Shaping a nanobody against a TIGR02453 family protein

The surface that this nanobody covers on its target, a TIGR02453 family protein from Caulobacterales, is made mostly of loops, with a few residues contributed by strands and helices. It mixes charged and polar side chains with aromatic rings, leucines and prolines.

Target sequence: MTRSAFPGFAAADLAFLTGLAAHNDREWFTAHRAVYDERLKPTLSALIDALNGAFAARDLPLAGDPKKSVFRIHRDVRFSKDKRPYKTHVSATLTRDGQKLSPGLVYVHIEPEGGPAPAFDPETIDPLDPSTLPSAQAAETGYAGSGPFAAAGFYLSERPHIDAFRRAIVADPKGWAAVEKALTAKGLPLEPGEPTKRMPKGFEDQAGGPLEAALKRTRWLVRRPLTGTEIGGAGLADIIADFVADARPLLVFGWKALR

Starting nanobody sequence: EVQLVESGGGVVQPGGSLRLSCAASGFTFSENWMSWVRQAPGKGPEWVSRISPDGDSKYYADSVKGRFTISRDNSKNTLYLQMNSLRPEDTALYYCARWDFDERSWDSSSQGTLVTVSS

Modelled complex:
């Protein structure tokens, strides 16, 4: 039984990711690994535990496992044009059954807030020496990436699941429109979803109609960008859980579709 | 920890057959798209085949279509590649890989298994 509360991601811990982005090699990672193993990864595990509680408090049927729900930081570069051996973020998924990739997920992506080139020199950062740590504001602005965010919905990779979602839209177009309206009312537009160029096979009779754009999607997701202040704060789990509660109409629709 | 261990490689004559296996551990195999990727000497990696988590959707590169069959046994956490009608250009180091949702790329933490097709 865990007794630790989630404290927020400390600037020193996020500075590890900034340093890793600037020195993305095995030698640097090995020299600074203690920050990842002893601070950053345990803080993410604490966030998962806090999210479990925040979801339960809101009757959201989602959970994660502090170990199994976390993605590894290593990359296999053999099959990628990007040859950097390490990810520059930490991340996890929470799902209805606690499995990592079950349909209907919450994805949490933690990295320093994106922005212009760093105001400090990441090559001088030593996470084990407090005198070299940048200010929280400098670390927050010094990483040019996607920034931290949470996402909720259906990232589907299997054709039968994608087609089941499509069939549910066709079977209940008013229910789907209600989902879209509820999301729009909360300022949560669906992500573009990597749409197909042509009508999906088996849905050609919907071409040119009001459902065409929805049926061409392969993903049905909403995203909530996070700020450096939010990821540094102890209230992050509640912020994410409120976002997921706003996404509940999408989750319920898709879970019903994939039964 | 995530492990993928390939086996079944060897030396065969043109027209021969081999069956590759990949034993998986350290992750939920049945949730993952799996693939075979190969790398011939001095060449970049080439995607060969992929299979959906439930095994119902299978895809092949044009160069192997009709000759290779991908399959999986989720109860044994094992991926397979049946390679028939082998040609000298199939000579390569073969890796199994899982789809990394987080990076949207194929990930293998393995050494691969060598297939040599020569007379």
């Amino acid at each position: 039984m865990t007794r630790s509360a989630f404290p927020g991601f400390a600037a020193a811990d996020l500075a590890f990711l900034t340093g890793l982005a600037a020195h993305n090699d095995r030698e640097w990672f090995t020299a600074h690994r203690a920050v990842y193993d002893e601070r950053l990864k345990p803080t993410l595990s604490a966030l998962i535990d806090a999210l479990n509680g925040a979801f339960a408090a809101r009757d959201l049927p989602l959970a994660g496992d502090p170990k199994k729900s976390v993605f590894r930081i290593h990359r296999d570069v053999r099959f990628s044009k990007d040859k950097r051996p390490y990810k520059t973020h930490v991340s996890a998924t929470l799902t209805r059954d606690g499995q990592k990739l079950s349909p209907g997920l919450v994805y949490v992506h933690i990295e320093p807030e994106g922005g212009p080139a760093p105001a400090f020199d990441p090559e001088t950062i030593d996470p084990l020496d407090p005198s070299t740590l940048p200010s929280a504001q400098a670390a927050e602005t010094g990483y040019a990436g996607s920034g931290p965010f949470a996402a909720a919905g259906f990232y589907l990779s299997e054709r039968p699941h994608i087609d089941a979602f499509r069939r549910a839209i066709v079977a209940d177009p008013k229910g789907w429109a209600a989902v879209e309206k509820a999301l729009t009312a909360k300022g949560l537009p669906l992500e573009p979803g990597e749409p197909t160029k042509r009508m999906p096979k088996g849905f050609e009779d919907q071409a040119g109609g009001p459902l065409e754009a929805a049926l061409k999607r392969t993903r049905w997701l909403v995203r909530r960008p996070l700020t450096g202040t939010e990821i540094g704060g102890a209230g992050l789990a509640d912020i994410i859980a409120d976002f997921v509660a706003d996404a509940r109409p999408l989750l319920v629709f898709g879970w019903k579709a994939l039964r | 920890e995530v492990q993928l261990v390939e086996s079944g490689g060897g030396v065969v004559q043109p027209g021969g057959s081999l069956r590759l296996s990949c034993a998986a551990s350290g992750f939920t195999f049945s949730e993952n798209w799996m693939s075979w990727v190969r790398q011939a000497p001095g060449k970049g990696p080439e995607w060969v085949s992929r299979i959906s988590p439930d095994g119902d959707s299978k895809y092949y590169a044009d160069s192997v279509k009709g000759r290779f069959t991908i399959s999986r046994d989720n109860s044994k956490n094992t991926l397979y590649l049946q390679m028939n009608s082998l040609r000298p250009e199939d000579t390569a180091l073969y890796y199994c890989a899982r789809w990394d949702f987080d990076e949207r790329s194929w990930d293998s933490s393995s050494q691969g298994t060598l297939v040599t097709v020569s007379s």

Residues are numbered sequentially along each chain, not by an antibody numbering scheme. Every structure and effect described here is computed, not measured, and rests on how a predicted interface is rated. Each design makes one swap in the working design, the best so far, and is compared with it.

The first design makes the swap p.Glu31Gln in the binder's first antigen-binding loop, where the glutamate only grazes target Gln99, Lys100, Leu101 and Ser102. Predicted binding is stronger, and this becomes the working design. The glutamine rests against Leu101 and hydrogen bonds to its backbone and to Ser102. An amide can donate hydrogen bonds as well as accept them, which probably suits this target loop better than a carboxylate of the same length.

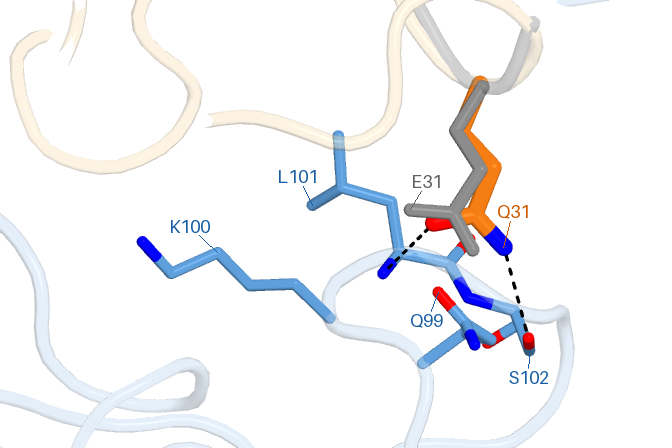
The swap p.Glu31Gln, with the old side chain in gray, the new one in orange, and target Gln99, Lys100, Leu101 and Ser102 in blue. These views use one predicted model apiece and draw its polar contacts as dashes; a bond that most other predictions lack is treated as absent in the text.

In the same binder loop, p.Thr28Asp replaces a threonine that hydrogen bonds to target Gln99. Predicted affinity falls sharply. The aspartate hardly reaches Gln99, and binder Gln31 loses its hold on target Leu101 and Ser102. New packing elsewhere, including binder Phe101 against target Thr93, does not compensate. The swap seems to unsettle its neighbors as well as its own contact.

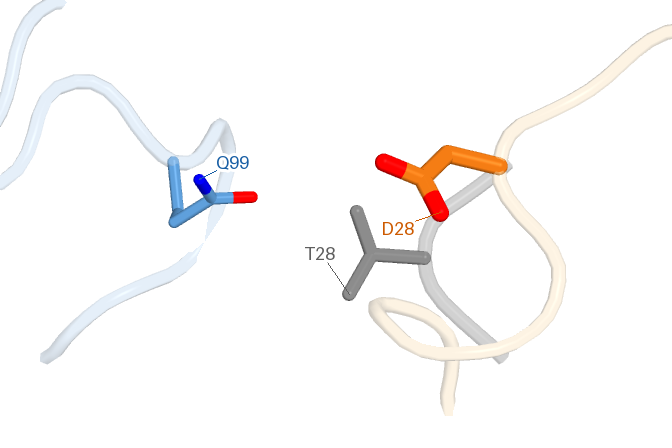
The swap p.Thr28Asp beside target Gln99.

Next comes p.Asp102Trp, in the third binding loop. The aspartate forms a salt bridge with target Lys87, hydrogen bonds to His89, Ser91 and Tyr107, and lies against Phe71 and His89. With tryptophan, predicted binding is much weaker. No reliable placement of the binder emerges, so new contacts cannot be described. A bulky indole presumably cannot stand in for a small carboxylate in this polar network.

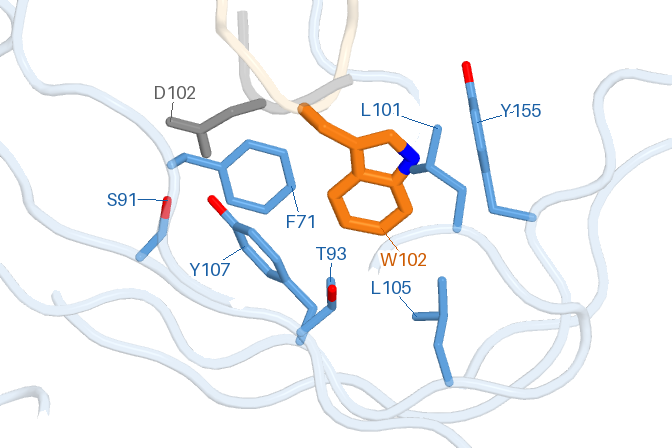
The swap p.Asp102Trp among target Phe71, Ser91, Tyr107 and Tyr155.

The swap p.Asp102Val exchanges that same aspartate, with its salt bridge and hydrogen bonds, for a residue of similar size. Predicted affinity drops steeply, and the binding arrangement is uncertain. Valine is compact but nonpolar, which suggests that losing the carboxylate is costly even without added bulk.

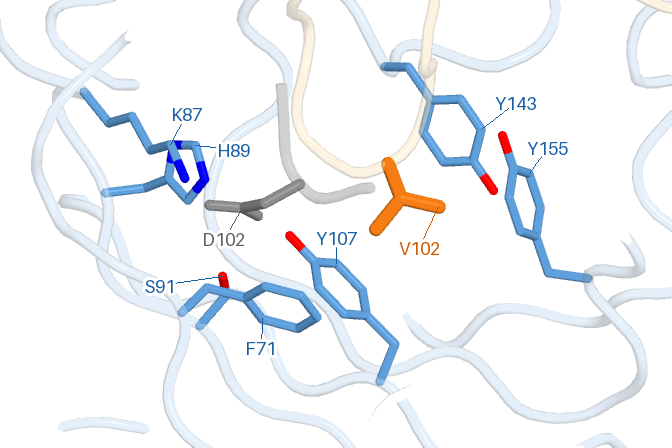
The swap p.Asp102Val with target Lys87, His89, Ser91 and Tyr107.

In the second binding loop, p.Pro53Ala removes a proline that leans on target Glu158. The result is weaker predicted binding. Alanine makes a backbone hydrogen bond to Glu158, but the packing is gone. The proline ring may help both by touching the target and by restricting the shape of its own loop.

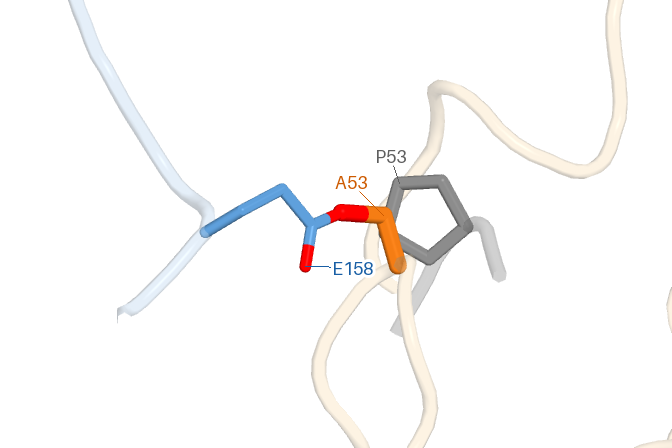
The swap p.Pro53Ala next to target Glu158.

Back in the third loop, p.Glu103Asp shortens a side chain that lies against target Arg75 and Lys87 and forms a salt bridge with Arg75. Predicted affinity rises, and Asp103 joins Gln31 in the working design. The local contacts are preserved, while new ones appear farther away: binder Pro45 meets target Gln137, binder Arg50 meets Leu133, and binder Tyr59 meets Pro130. Holding the same charge pair on a shorter side chain may let the body of the nanobody settle closer to the target.

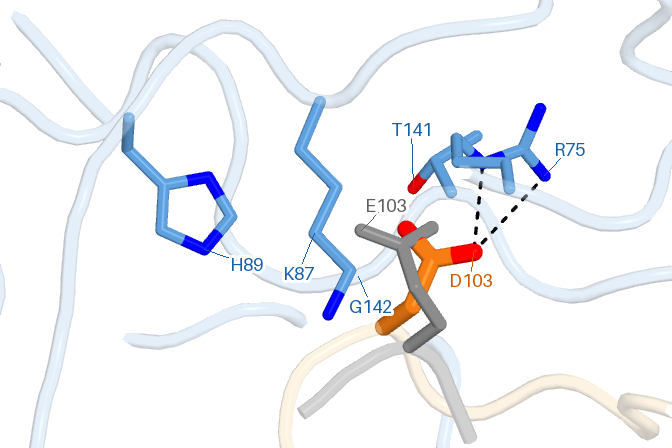
The swap p.Glu103Asp with target Arg75, Lys87 and His89.

The swap p.Arg50Leu alters an arginine that hydrogen bonds to the backbone of target Pro127 and stretches along Pro130 and Leu133. Predicted binding is far weaker. Leucine only brushes Pro127, binder Pro45 parts from target Gln137, and binder Arg104 loses its packing on target Gly142 and its hydrogen bond to Tyr143. Although this patch is largely nonpolar, it appears to need arginine's reach and its ability to donate to a backbone carbonyl.

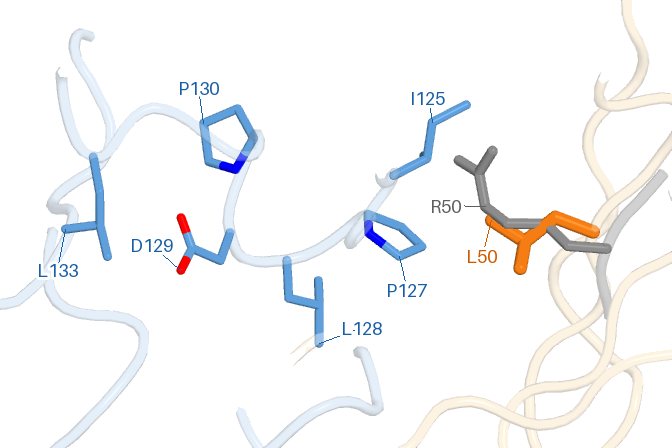
The swap p.Arg50Leu alongside target Pro127, Pro130 and Leu133.

Binder Asp100 makes a salt bridge with target Lys87, and p.Asp100Tyr puts a neutral aromatic ring in its place. A large fall in predicted affinity follows. The modelled complex is too uncertain to show what tyrosine touches. Loss of the charge pair is a plausible cause, though the ring's size could also contribute.

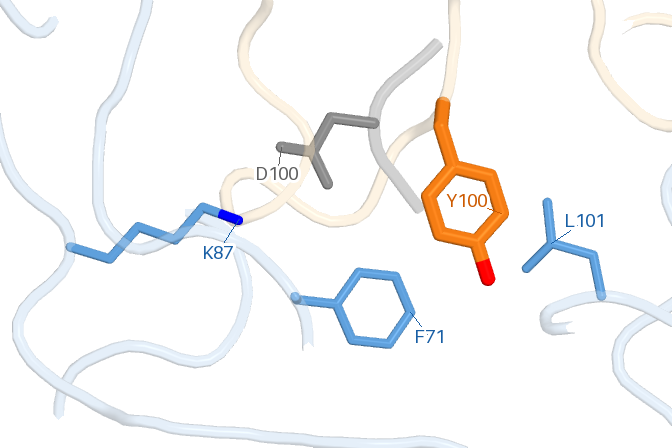
The swap p.Asp100Tyr, overlaid on the earlier design's pose, with target Phe71, Lys87 and Leu101.

With p.Pro53His, the proline resting on target Glu158 gives way to a larger, polar ring. Predicted binding weakens greatly. Histidine packs against Glu158 and makes both side-chain and backbone hydrogen bonds with it, and binder Trp33 now touches it too. However, binder Thr28, Pro45 and Tyr59 lose their respective contacts with target Gln99, Gln137 and Pro130. As with alanine, bonding to Glu158 seems a poor trade for the loop geometry that proline provides.

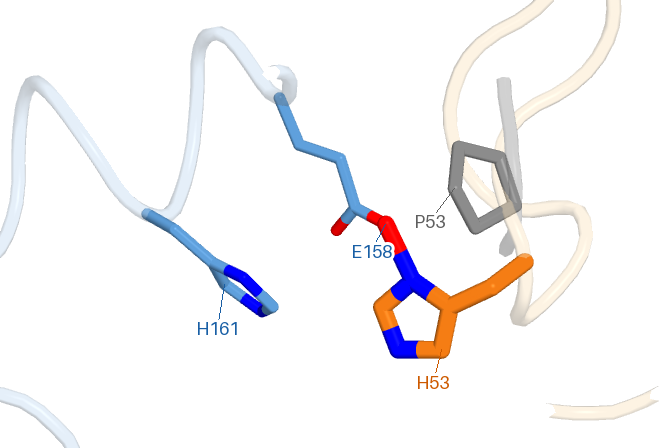
The swap p.Pro53His near target Glu158 and His161.

The swap p.Trp33Tyr changes a tryptophan that covers target Pro127, Leu128 and Ser157 and hydrogen bonds to Ser157. Predicted affinity falls. Tyrosine sits against target Glu158 instead, and the binder shifts, giving up the contacts gained with Asp103. The smaller ring probably cannot span the separate target loops that the indole bridges.

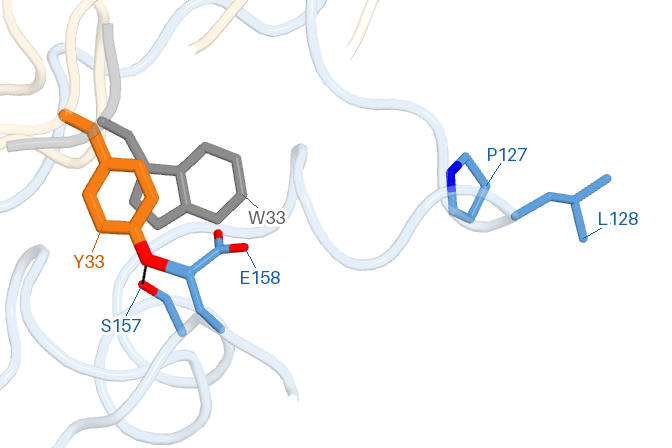
The swap p.Trp33Tyr with target Pro127, Leu128, Ser157 and Glu158.

Binder Tyr59 lies against target Leu128 and Pro130, and p.Tyr59Trp enlarges its ring. Predicted binding is essentially unchanged, so the working design keeps tyrosine. Tryptophan retains Pro130 but not Leu128. Elsewhere, binder Trp47 picks up target Phe79 while binder Pro45 lets go of Gln137. These changes may cancel, and either aromatic residue seems adequate here.

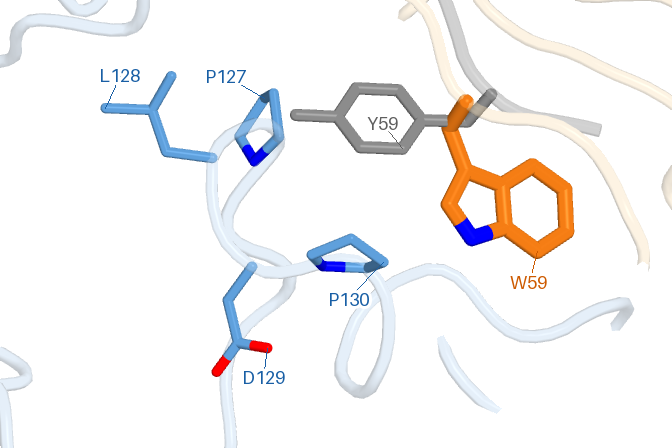
The swap p.Tyr59Trp beside target Leu128 and Pro130.

The swap p.Gln31Val replaces the glutamine that touches target Leu101 and hydrogen bonds to its backbone and to Ser102. This design has much weaker predicted binding. Valine packs against target Gln99 and Leu101, but its side chain cannot hydrogen bond. Binder Thr28 also loses its bond to Gln99, and binder Pro45 and Arg50 lose some packing. Nonpolar contact alone apparently cannot replace the amide.

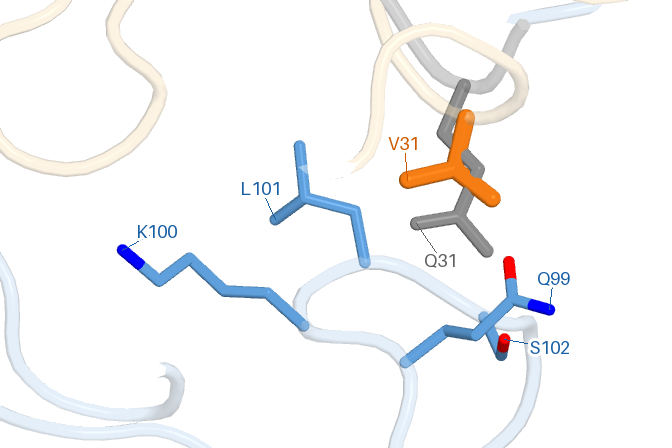
The swap p.Gln31Val with target Gln99, Leu101 and Ser102.

Near the end of the third loop, p.Asp107Glu lengthens an aspartate that forms a salt bridge with target Arg72 while touching the similarly charged Asp76. Predicted affinity holds about level, and aspartate stays. Glutamate makes only glancing contact with target Arg72, Asp76 and Phe79, and the distant contacts gained with Asp103 disappear. Relief of repulsion may offset these losses, but the contacts do not fully explain the result.

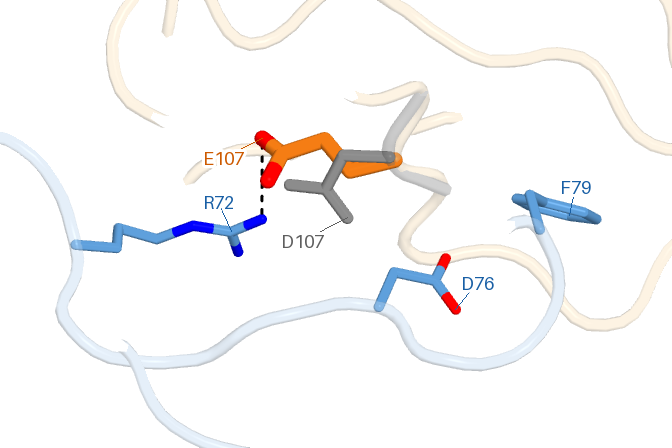
The swap p.Asp107Glu near target Arg72, Asp76 and Phe79.

The swap p.Asp102Arg reverses the charge of the residue that pairs with target Lys87 and bonds to His89, Ser91 and Tyr107. Predicted binding becomes far weaker, with no dependable arrangement of the complex. A long, positive side chain is probably unwelcome beside Lys87. Together with tryptophan and valine, arginine points to a specific need for the carboxylate.

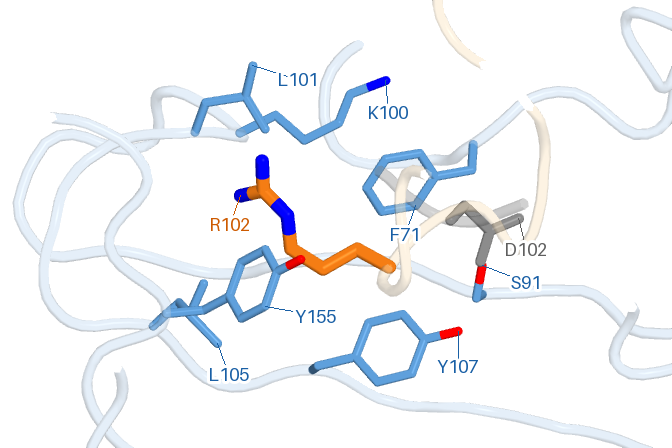
The swap p.Asp102Arg among target Phe71, Ser91, Leu101 and Tyr107.

In the working design, binder Arg104 rests on target Gly142 and Tyr143, hydrogen bonds to Tyr143, and sits near the positive charge of Arg219. The swap p.Arg104Leu makes it shorter and neutral. Predicted affinity falls a long way, and the binder cannot be placed with confidence. Arginine's reach and hydrogen bonding likely outweigh any repulsion from Arg219.

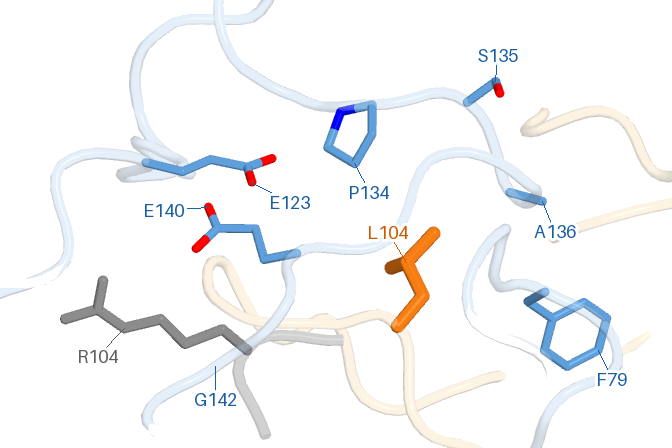
The swap p.Arg104Leu, overlaid on the earlier design's pose, with target Phe79, Glu123, Glu140 and Gly142.

With p.Gln31Tyr, an aromatic side chain replaces the amide that bonds to target Ser102 and the Leu101 backbone. Predicted binding is very much weaker. Tyrosine lies across target Gln99, Leu101 and Ser102 and hydrogen bonds to Asp97. The glutamine's bonds are gone, as are the contact of binder Pro45 with target Gln137 and the bond from binder Arg104 to Tyr143. As with valine, the particular bonds that glutamine makes seem to matter more than extra packing.

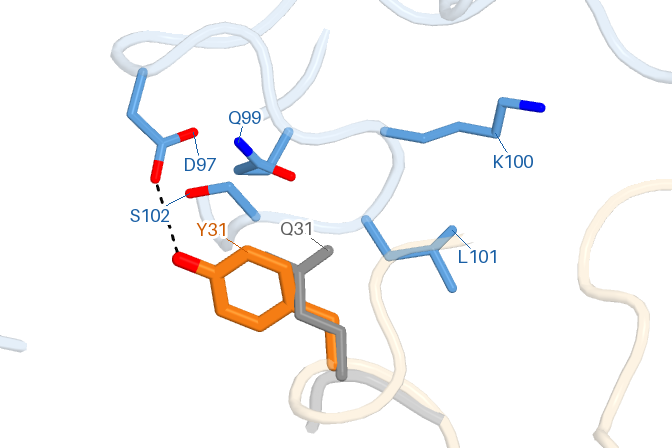
The swap p.Gln31Tyr with target Asp97, Gln99, Leu101 and Ser102.

The swap p.Trp33Met puts a flexible chain in place of the indole that contacts target Pro127 and Leu128 and bonds to Ser157. Predicted affinity declines. Methionine merely skims target Leu133, and binder Arg104 loses its packing against target Gly142. Like tyrosine, methionine appears to lack the breadth and the well-placed hydrogen bond donor that this site rewards.

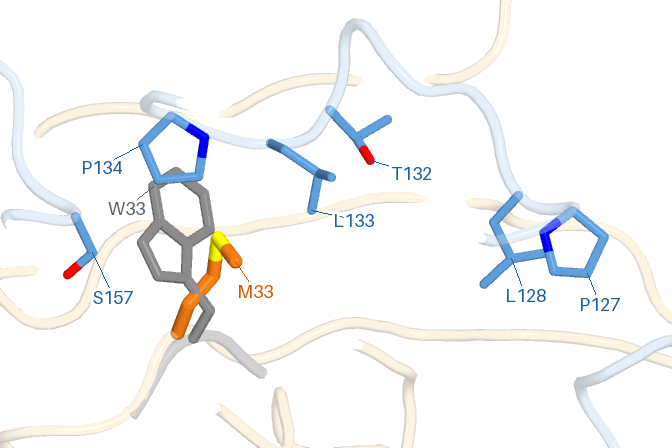
The swap p.Trp33Met with target Pro127, Leu128, Leu133 and Ser157.

The best design overall carries p.Glu31Gln and p.Glu103Asp. Its predicted binding is far stronger than that of the starting nanobody, although confidence in the modelled interface is only moderate.

Final nanobody sequence: EVQLVESGGGVVQPGGSLRLSCAASGFTFSQNWMSWVRQAPGKGPEWVSRISPDGDSKYYADSVKGRFTISRDNSKNTLYLQMNSLRPEDTALYYCARWDFDDRSWDSSSQGTLVTVSS

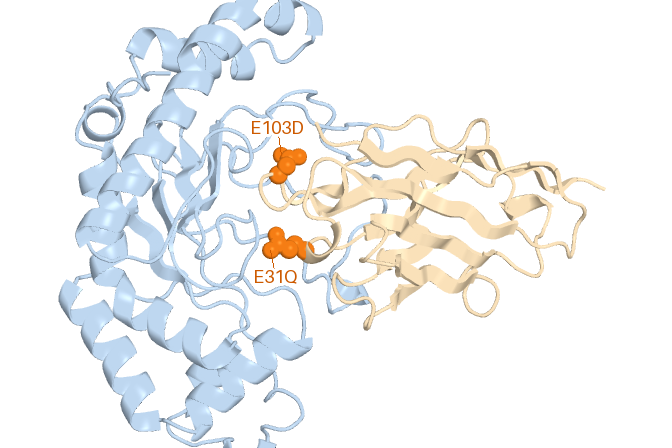
The whole final complex, with the target in pale blue, the binder in pale orange, and the side chains of binder Gln31 and Asp103 as orange spheres.

For this target, the predictions favor a third binding loop with short acidic side chains: Asp100 facing target Lys87, Asp102 engaging Lys87, His89, Ser91 and Tyr107, and Asp103 paired with Arg75. They also favor glutamine at binder position 31 for target Leu101 and Ser102, and threonine at 28 for Gln99. Binder Trp33 and Arg50 supply the breadth and reach to meet the target loop around Pro127, while Arg104 engages target Tyr143 and Pro53 rests on Glu158.

Binder positions 59 and 107 each tolerate the conservative swap tried. Binder Phe101 nestles among target Phe71, Leu101, Tyr107 and Tyr155, and binder Val37, Pro45 and Tyr95 gather around target Phe79, but these positions are untested.

The predictions argue against removing the carboxylates at binder positions 100 and 102, trading either interface arginine at 50 or 104 for leucine, shrinking Trp33, replacing Pro53, or putting aspartate at 28. At position 31, they favor keeping the amide's hydrogen bonds over adding nonpolar or aromatic packing.